Target: Rhodanese domain-containing protein

Target sequence: MCDTVAVRTIRELDALPDGTKIVILDKRDTPLFKRGGDWYSPTKTATQNMIAYVNARRWGVRVIERGTEQ

Starting minibinder: SELDDVITEALQRVMDKYGKKIKSFGEFMRLFRKMFKKVAKELGLEYLLGEISFKAVEREWREPFRYFMKKNARS

The two are predicted to dock like this:
Amino acid sequence: MCDTVAVRTIRELDALPDGTKIVILDKRDTPLFKRGGDWYSPTKTATQNMIAYVNARRWGVRVIERGTEQ
Amino acid sequence: SELDDVITEALQRVMDKYGKKIKSFGEFMRLFRKMFKKVAKELGLEYLLGEISFKAVEREWREPFRYFMKKNARS
Repeated sequence: MCDTVAVRTIRELDALPDGTKIVILDKRDTPLFKRGGDWYSPTKTATQNMIAYVNARRWGVRVIERGTEQ
Repeated sequence: SELDDVITEALQRVMDKYGKKIKSFGEFMRLFRKMFKKVAKELGLEYLLGEISFKAVEREWREPFRYFMKKNARS
């Protein structure tokens, strides 16, 4: 399905707007959201950019909700 | 896989503990190797030390690390 195409590149991740929610397609379906240009976990305060970049290339991510930059 | 689980946990711990301090890819990979061994030992999965290819991890993670450093420099 076109709506479920995995994002696999760092450039695509960087281009997603703030407020975007993704799920890493690992075994845990790790959720991340974009805020202030950086990726965050719901349970951590540190940015998760390296996690997002590595795992998008390794397994891909699915966009659950595309943000609206205002 | 158990290997993927240990890799993921080790990467997470390295970034949580050292992410703001890492200055080079070589340093990052040294820290990851140490953390991988630690996590594998904690989980009783030390056999994974013979299965992981750190050279392959280096090839795969070099570009993601370059982008990470760009973000880290702006923060």

Every structure and outcome here is a computed prediction, and none is a laboratory measurement.

## Trial 1

Q: Does swapping the binder's Gln12 to Lys and Lys71 to Leu strengthen its hold on the target?

A: No, predicted binding is far weaker than for the reference, the best design so far, which remains the starting design. Gln12 hydrogen-bonds to target Gln48, and Lys71 to the backbone of target Gly37. The variant cannot be placed reliably, and neither swap can be blamed alone.

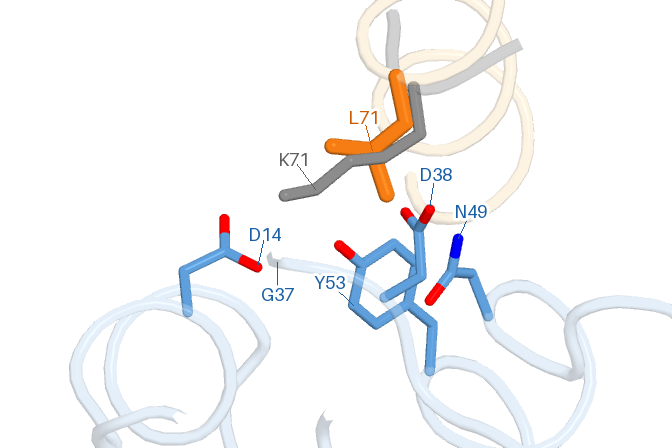
Lys71 to Leu, with the old side chain gray, the new one orange, and target Asp14, Gly37, Asp38, Asn49 and Tyr53 blue. Throughout, dashed lines are the polar contacts of just the one model drawn; some don't hold up in repeat predictions, and the text doesn't count them.

## Trial 2

Q: Does swapping Ile7 to Arg and Tyr67 to Ala weaken binding?

A: No, it strengthens predicted binding, and both swaps enter the reference. Ala67 rests against target Ile10 and Tyr53 as tyrosine does, and binder Glu63 now reaches that isoleucine too. Arg7 replaces packing against target Arg58 with a normally unfavorable meeting of like charges. Less bulk at 67 may therefore be the benefit, though that is not isolated.

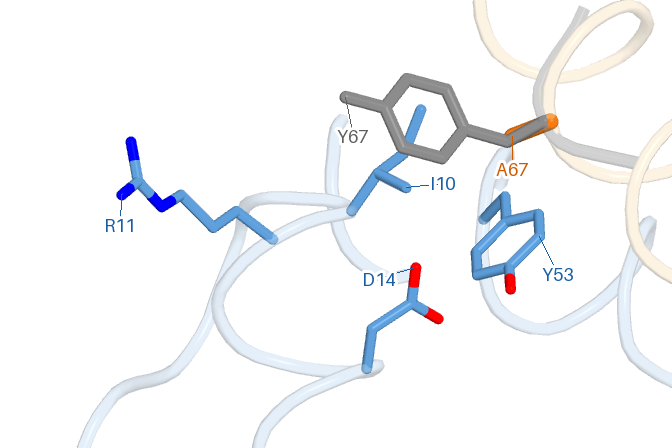
Tyr67 to Ala, with target Ile10, Arg11, Asp14 and Tyr53.

## Trial 3

Q: Evaluate Glu63 to Asp with Phe68 to Ile: better binder, worse binder, or equivalent?

A: Worse binder, by prediction, so the reference stays. The shorter Asp63 loses the salt bridge to target Arg57. Ile68 keeps phenylalanine's contact with target Met50 and adds the target's Asn49 and Tyr53, so touching more residues need not mean fitting better.

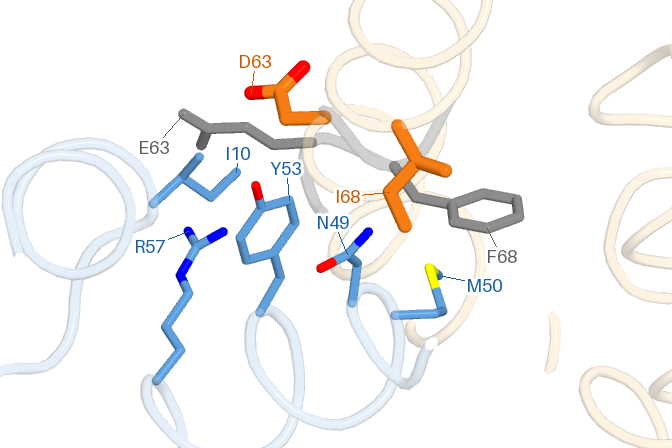
Phe68 to Ile and Glu63 to Asp, with target Ile10, Asn49, Met50, Tyr53 and Arg57.

## Trial 4

Q: Is Leu11 to Lys with Glu63 to Asp an upgrade?

A: No, a large predicted downgrade, and it is dropped. No dependable bound arrangement emerges. Leu11, in the binder's first helix, normally lies against target Ile51 and Val54. Since the previous variant still docks with Asp63, the likelier culprit is lysine's charge on that nonpolar patch.

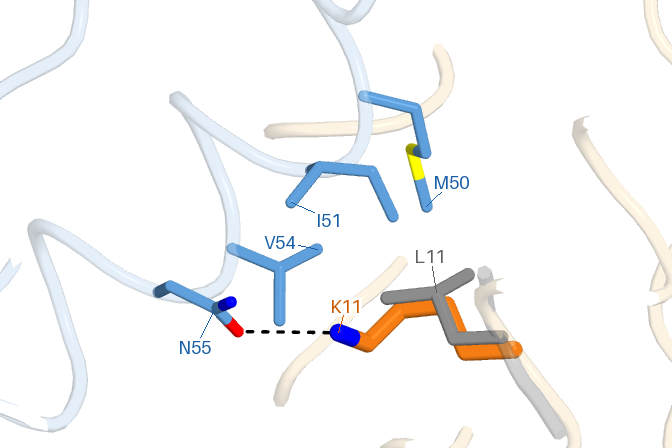
Leu11 to Lys, with target Met50, Ile51, Val54 and Asn55.

## Trial 5

Q: Would the Glu9 to Asp variant be a stronger or a weaker candidate for binding?

A: Neither; it is modelled as equivalent, and the reference stands. Shortening this first-helix acid removes its salt bridge to target Arg28, which apparently contributes little.

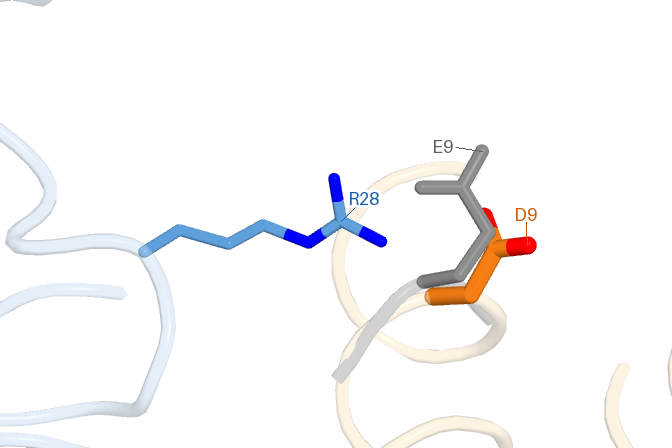
Glu9 to Asp, with target Arg28.

## Trial 6

Q: Does swapping Asp4 to Leu and Gln12 to Leu strengthen the binder's hold?

A: No, predicted binding gets weaker, and neither is kept. The leucines preserve packing against target Trp59 and Ile51, respectively. They cannot supply Asp4's salt bridge to target Arg58 or Gln12's hydrogen bond to target Gln48, and position 12 also leaves target Lys44. Any of these losses could matter.

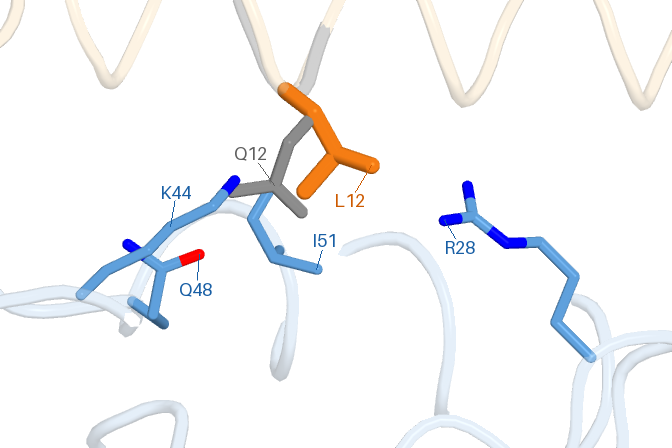
Gln12 to Leu, with target Arg28, Lys44, Gln48 and Ile51.

## Trial 7

Q: Does Lys71 to Gly weaken binding?

A: Yes, it is predicted to, so lysine stays. From the binder's fourth helix, Lys71 forms a salt bridge with target Asp14 and a hydrogen bond to the backbone of target Gly37. Glycine makes neither, only brushes target Asp38, and may also loosen the helix.

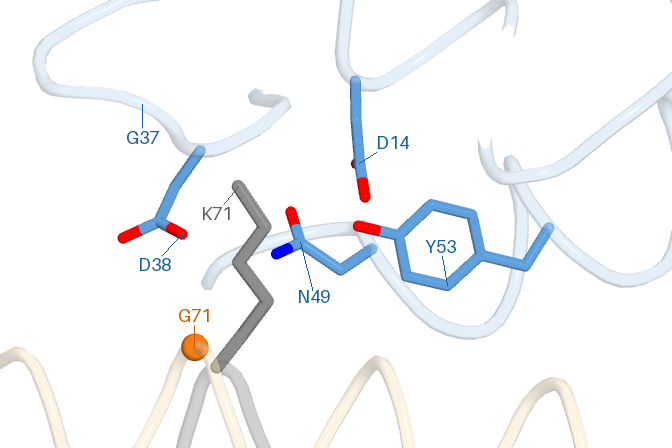
Lys71 to Gly, with target Asp14, Gly37 and Asp38.

## Trial 8

Q: Evaluate Pro64 to Val: better binder, worse binder, or equivalent?

A: Worse binder, as computed, so proline remains. Valine retains proline's contacts with target Met50, Tyr53, Val54 and Arg57, but both it and binder Glu63 lose their packing against target Ile10. Its branching near the backbone may sit awkwardly in this part of the fourth helix.

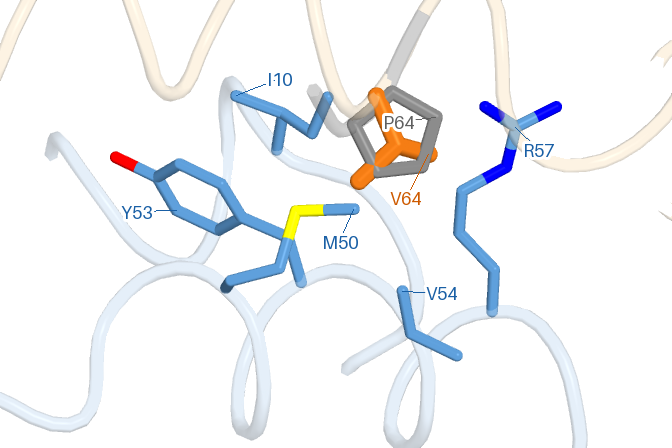
Pro64 to Val, with target Ile10, Met50, Tyr53, Val54 and Arg57.

## Trial 9

Q: Is Glu60 to Lys an upgrade?

A: No, more of a predicted sidegrade, leaving the reference unchanged. Glu60's salt bridge to target Arg58 disappears, while Lys60 has a backbone hydrogen bond with target Arg57 and binder Trp61 meets target Met50. Either the bridge matters little or these contacts offset its loss.

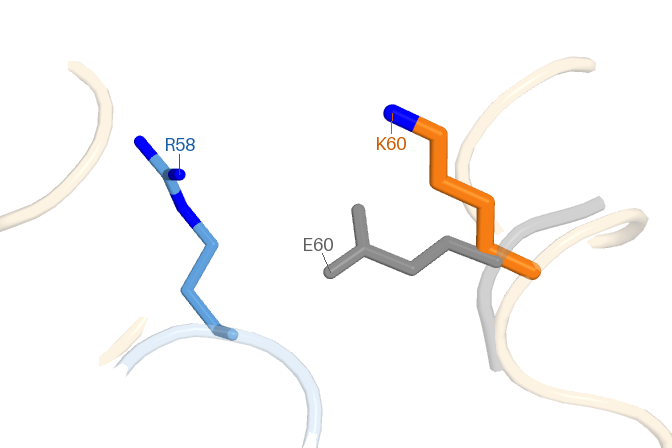
Glu60 to Lys, with target Arg58.

## Trial 10

Q: Would Glu9 to Tyr with Phe65 to Ile make a stronger or a weaker candidate?

A: Much weaker, the prediction suggests, and both are discarded. Tyr9 gives up the salt bridge to target Arg28, a loss tolerated in trial 5. That casts suspicion on removing the ring at 65, but Ile65 still touches target Met50, so the contacts leave the size of the drop unexplained.

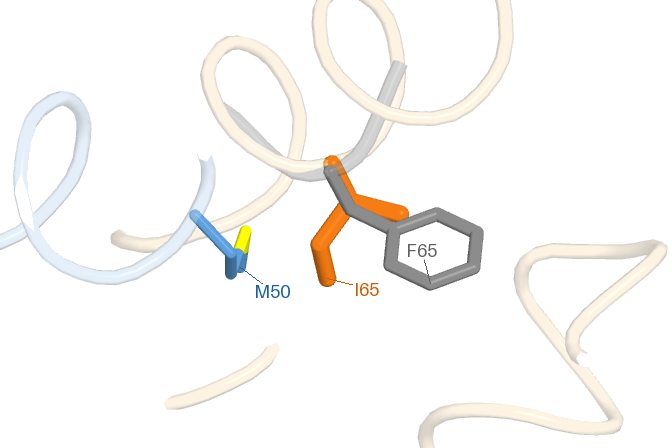
Phe65 to Ile, with target Met50.

## Trial 11

Q: Does Asn72 to Arg strengthen how the binder holds onto the target?

A: Yes, it strengthens predicted binding, and Arg72 joins the reference. Neither side chain makes lasting contact with the target from this spot late in the fourth helix, so direct contacts do not explain the gain.

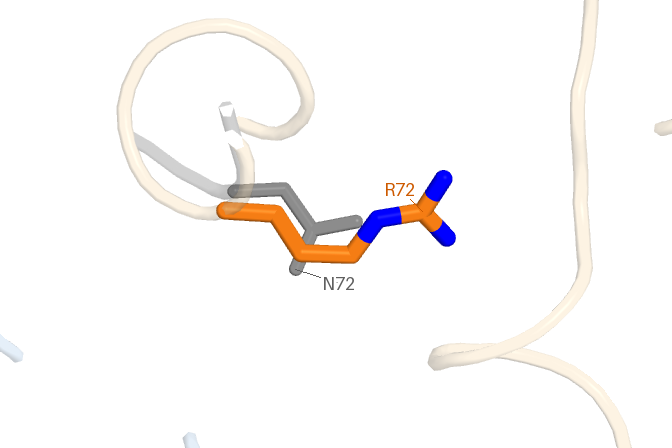
Asn72 to Arg, with no target residue near enough to draw.

## Trial 12

Q: Does Ala67 to Ile weaken binding?

A: Yes, predicted binding falls sharply, so alanine stays. Both residues touch target Ile10 and Tyr53, but with Ile67 the binder's Glu63 no longer rests on target Ile10. That contact is also missing with the original Tyr67, suggesting that larger residues crowd this spot and disturb the helix's seating.

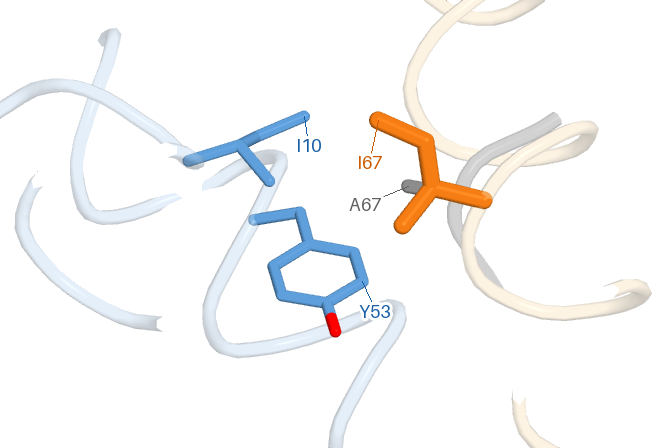
Ala67 to Ile, with target Ile10 and Tyr53.

## Trial 13

Q: Evaluate Asp16 to Glu with Glu60 to Gln: better binder, worse binder, or equivalent?

A: Equivalent in the prediction, and neither is adopted. Asp16's salt bridge to target Lys44 gives way to glancing contact with target Lys44 and Ala46. Neutral Gln60 loses the bridge to target Arg58 but keeps the backbone hydrogen bond with target Arg57. Both bridges appear dispensable.

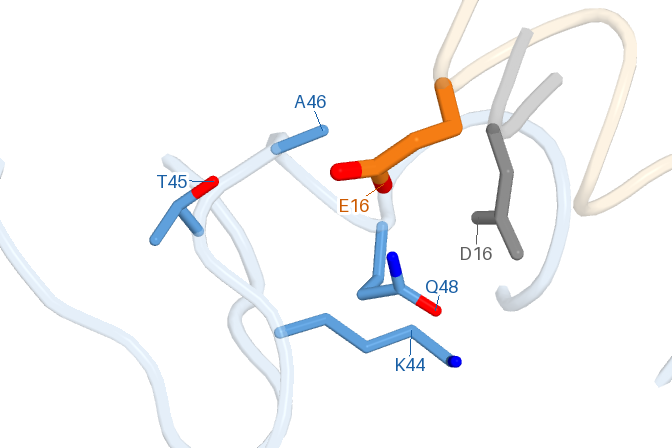
Asp16 to Glu, with target Lys44, Thr45, Ala46 and Gln48.

## Trial 14

Q: Is Glu63 to Leu an upgrade?

A: No, a computed sidegrade, so the reference holds. Leucine forfeits the salt bridge to target Arg57 and most of the packing against target Ile10. Neither seems essential, which hints that Phe68 to Ile is the costlier swap in trial 3, and that Glu63's lost packing in other trials is only a symptom.

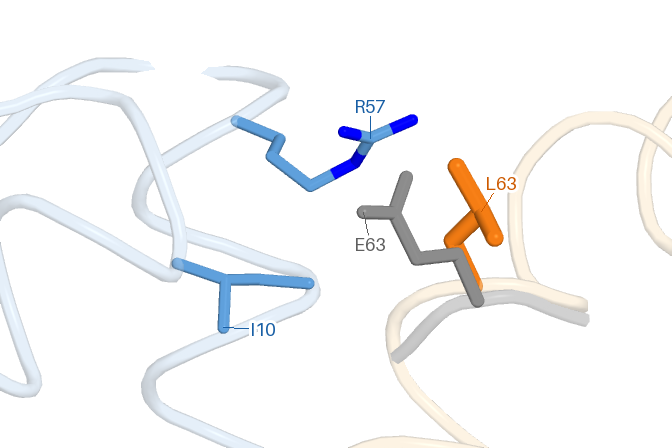
Glu63 to Leu, with target Ile10 and Arg57.

## Trial 15

Q: Would Gln12 to His with Pro64 to Met make a stronger or a weaker candidate?

A: Neither; expected binding is similar, and the pair is not kept. His12 hydrogen-bonds to target Lys44 instead of Gln48, and lies against target Ile51 and now Arg28. Met64 loses target Ile10 just as Val64 does, so that loss alone may not explain trial 8. Flexible methionine may fit better than valine, or histidine may compensate.

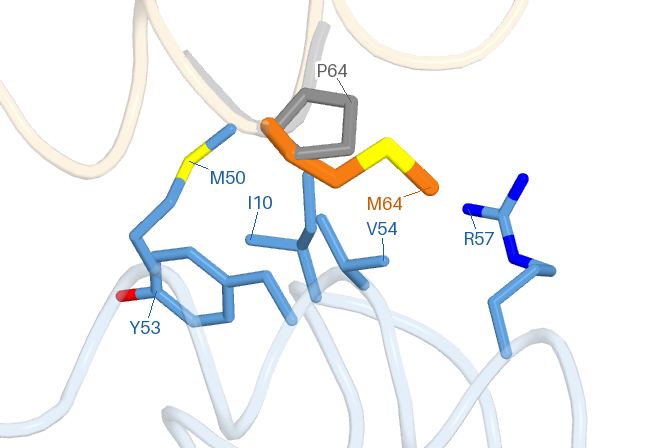
Pro64 to Met, with target Ile10, Met50, Tyr53, Val54 and Arg57.

## Trial 16

Q: Does swapping Leu11 to Met and Phe65 to Arg strengthen the binder's hold?

A: No, modelled binding gets far weaker, and the reference stays. The variant finds no convincing position on the target. Leu11 normally covers target Ile51 and Val54, and Phe65 covers target Met50. Putting a charge against that nonpolar surface is plausibly the harsher change, but the swaps are not tested separately.

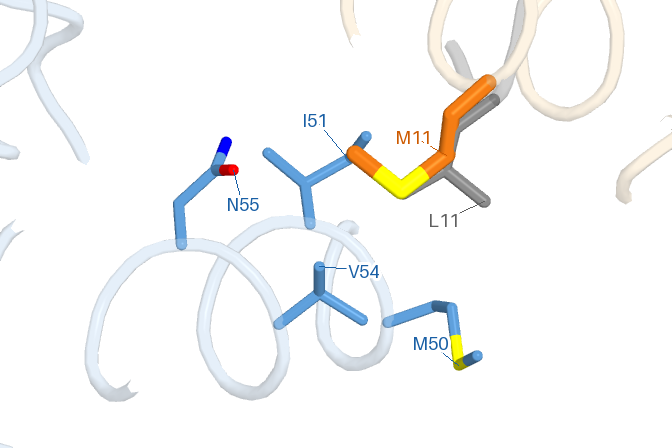
Leu11 to Met, with target Met50, Ile51, Val54 and Asn55.

## Trial 17

Q: Does Lys37 to Arg weaken binding?

A: No, predicted binding looks unaffected, and lysine is retained. The swap preserves the positive charge at a second-helix position where neither residue consistently reaches the target.

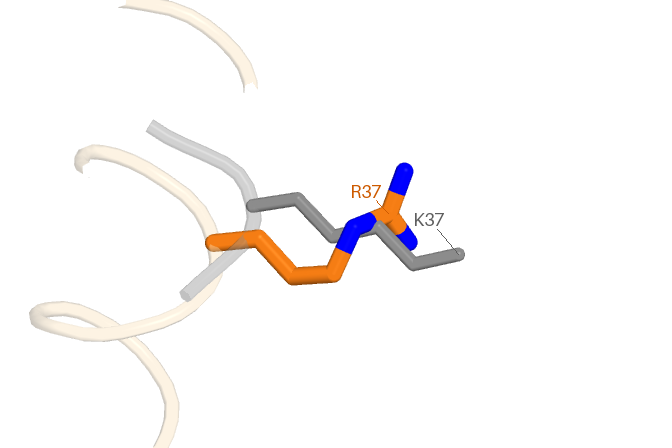
Lys37 to Arg, with no target residue close enough to show.

## Trial 18

Q: Evaluate Thr8 to Asp with Trp61 to Tyr: better binder, worse binder, or equivalent?

A: Better binder, by prediction, and both enter the reference. Thr8 only grazes target Asn55, whereas Asp8 forms a salt bridge with target Arg58 and a hydrogen bond to target Trp59. Tyr61 keeps tryptophan's contact with target Val54 and adds target Met50. Either swap could drive the gain, which comes despite binder Glu63 losing its bridge to target Arg57.

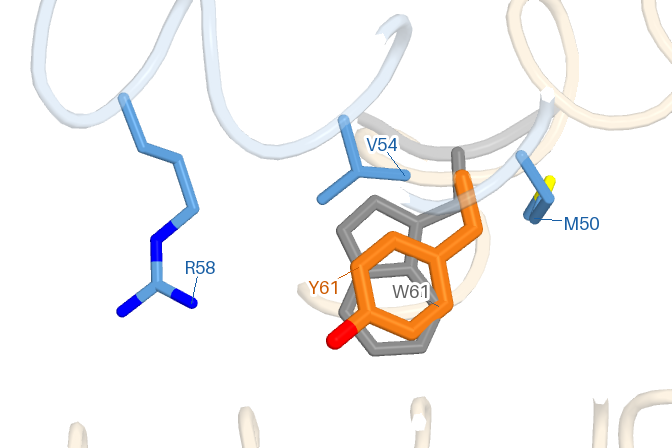
Trp61 to Tyr, with target Met50, Val54 and Arg58.

## What the target wants

The best design overall carries Ile7 to Arg, Thr8 to Asp, Trp61 to Tyr, Tyr67 to Ala and Asn72 to Arg. It ranks far above the start, with a confidently predicted interface.

Final sequence: SELDDVRDEALQRVMDKYGKKIKSFGEFMRLFRKMFKKVAKELGLEYLLGEISFKAVEREYREPFRAFMKKRARS

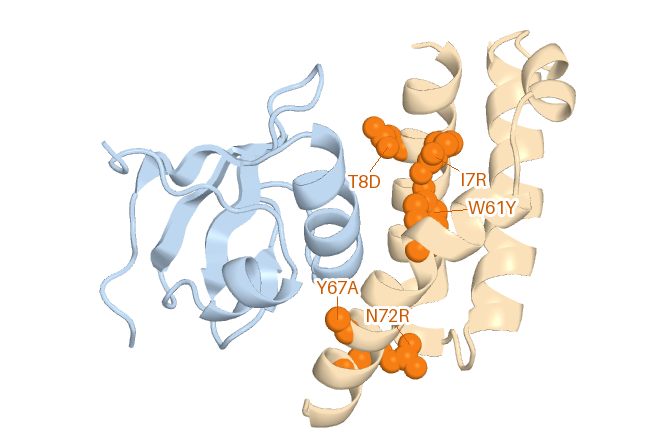
The final complex, with the target pale blue, the binder pale orange, and side chains that differ from the start as orange spheres.

The predictions favor a nonpolar core over target Met50, Ile51, Tyr53 and Val54, supplied by binder Leu11, Met15, Phe28, Tyr61, Pro64, Phe65 and Phe68. Single swaps support proline over valine at 64 and, strongly, a small alanine over isoleucine at nearby 67. Evidence for positions 11, 61, 65 and 68 comes only from paired swaps, and 15 and 28 are untested.

Around that core, they favor binder Lys71 reaching target Asp14 and Gly37. Less certainly, they favor acids at binder positions 4 and 8 facing target Arg58 and Trp59, and a hydrogen-bonding side chain at 12. Binder Arg72 helps for no visible reason, while the salt bridges from positions 9, 16, 60 and 63 seem optional.

The predictions argue against charge at binder positions 11 and 65, replacing the aromatic rings at 65 and 68, adding bulk at 67, and stripping the side chain from 71.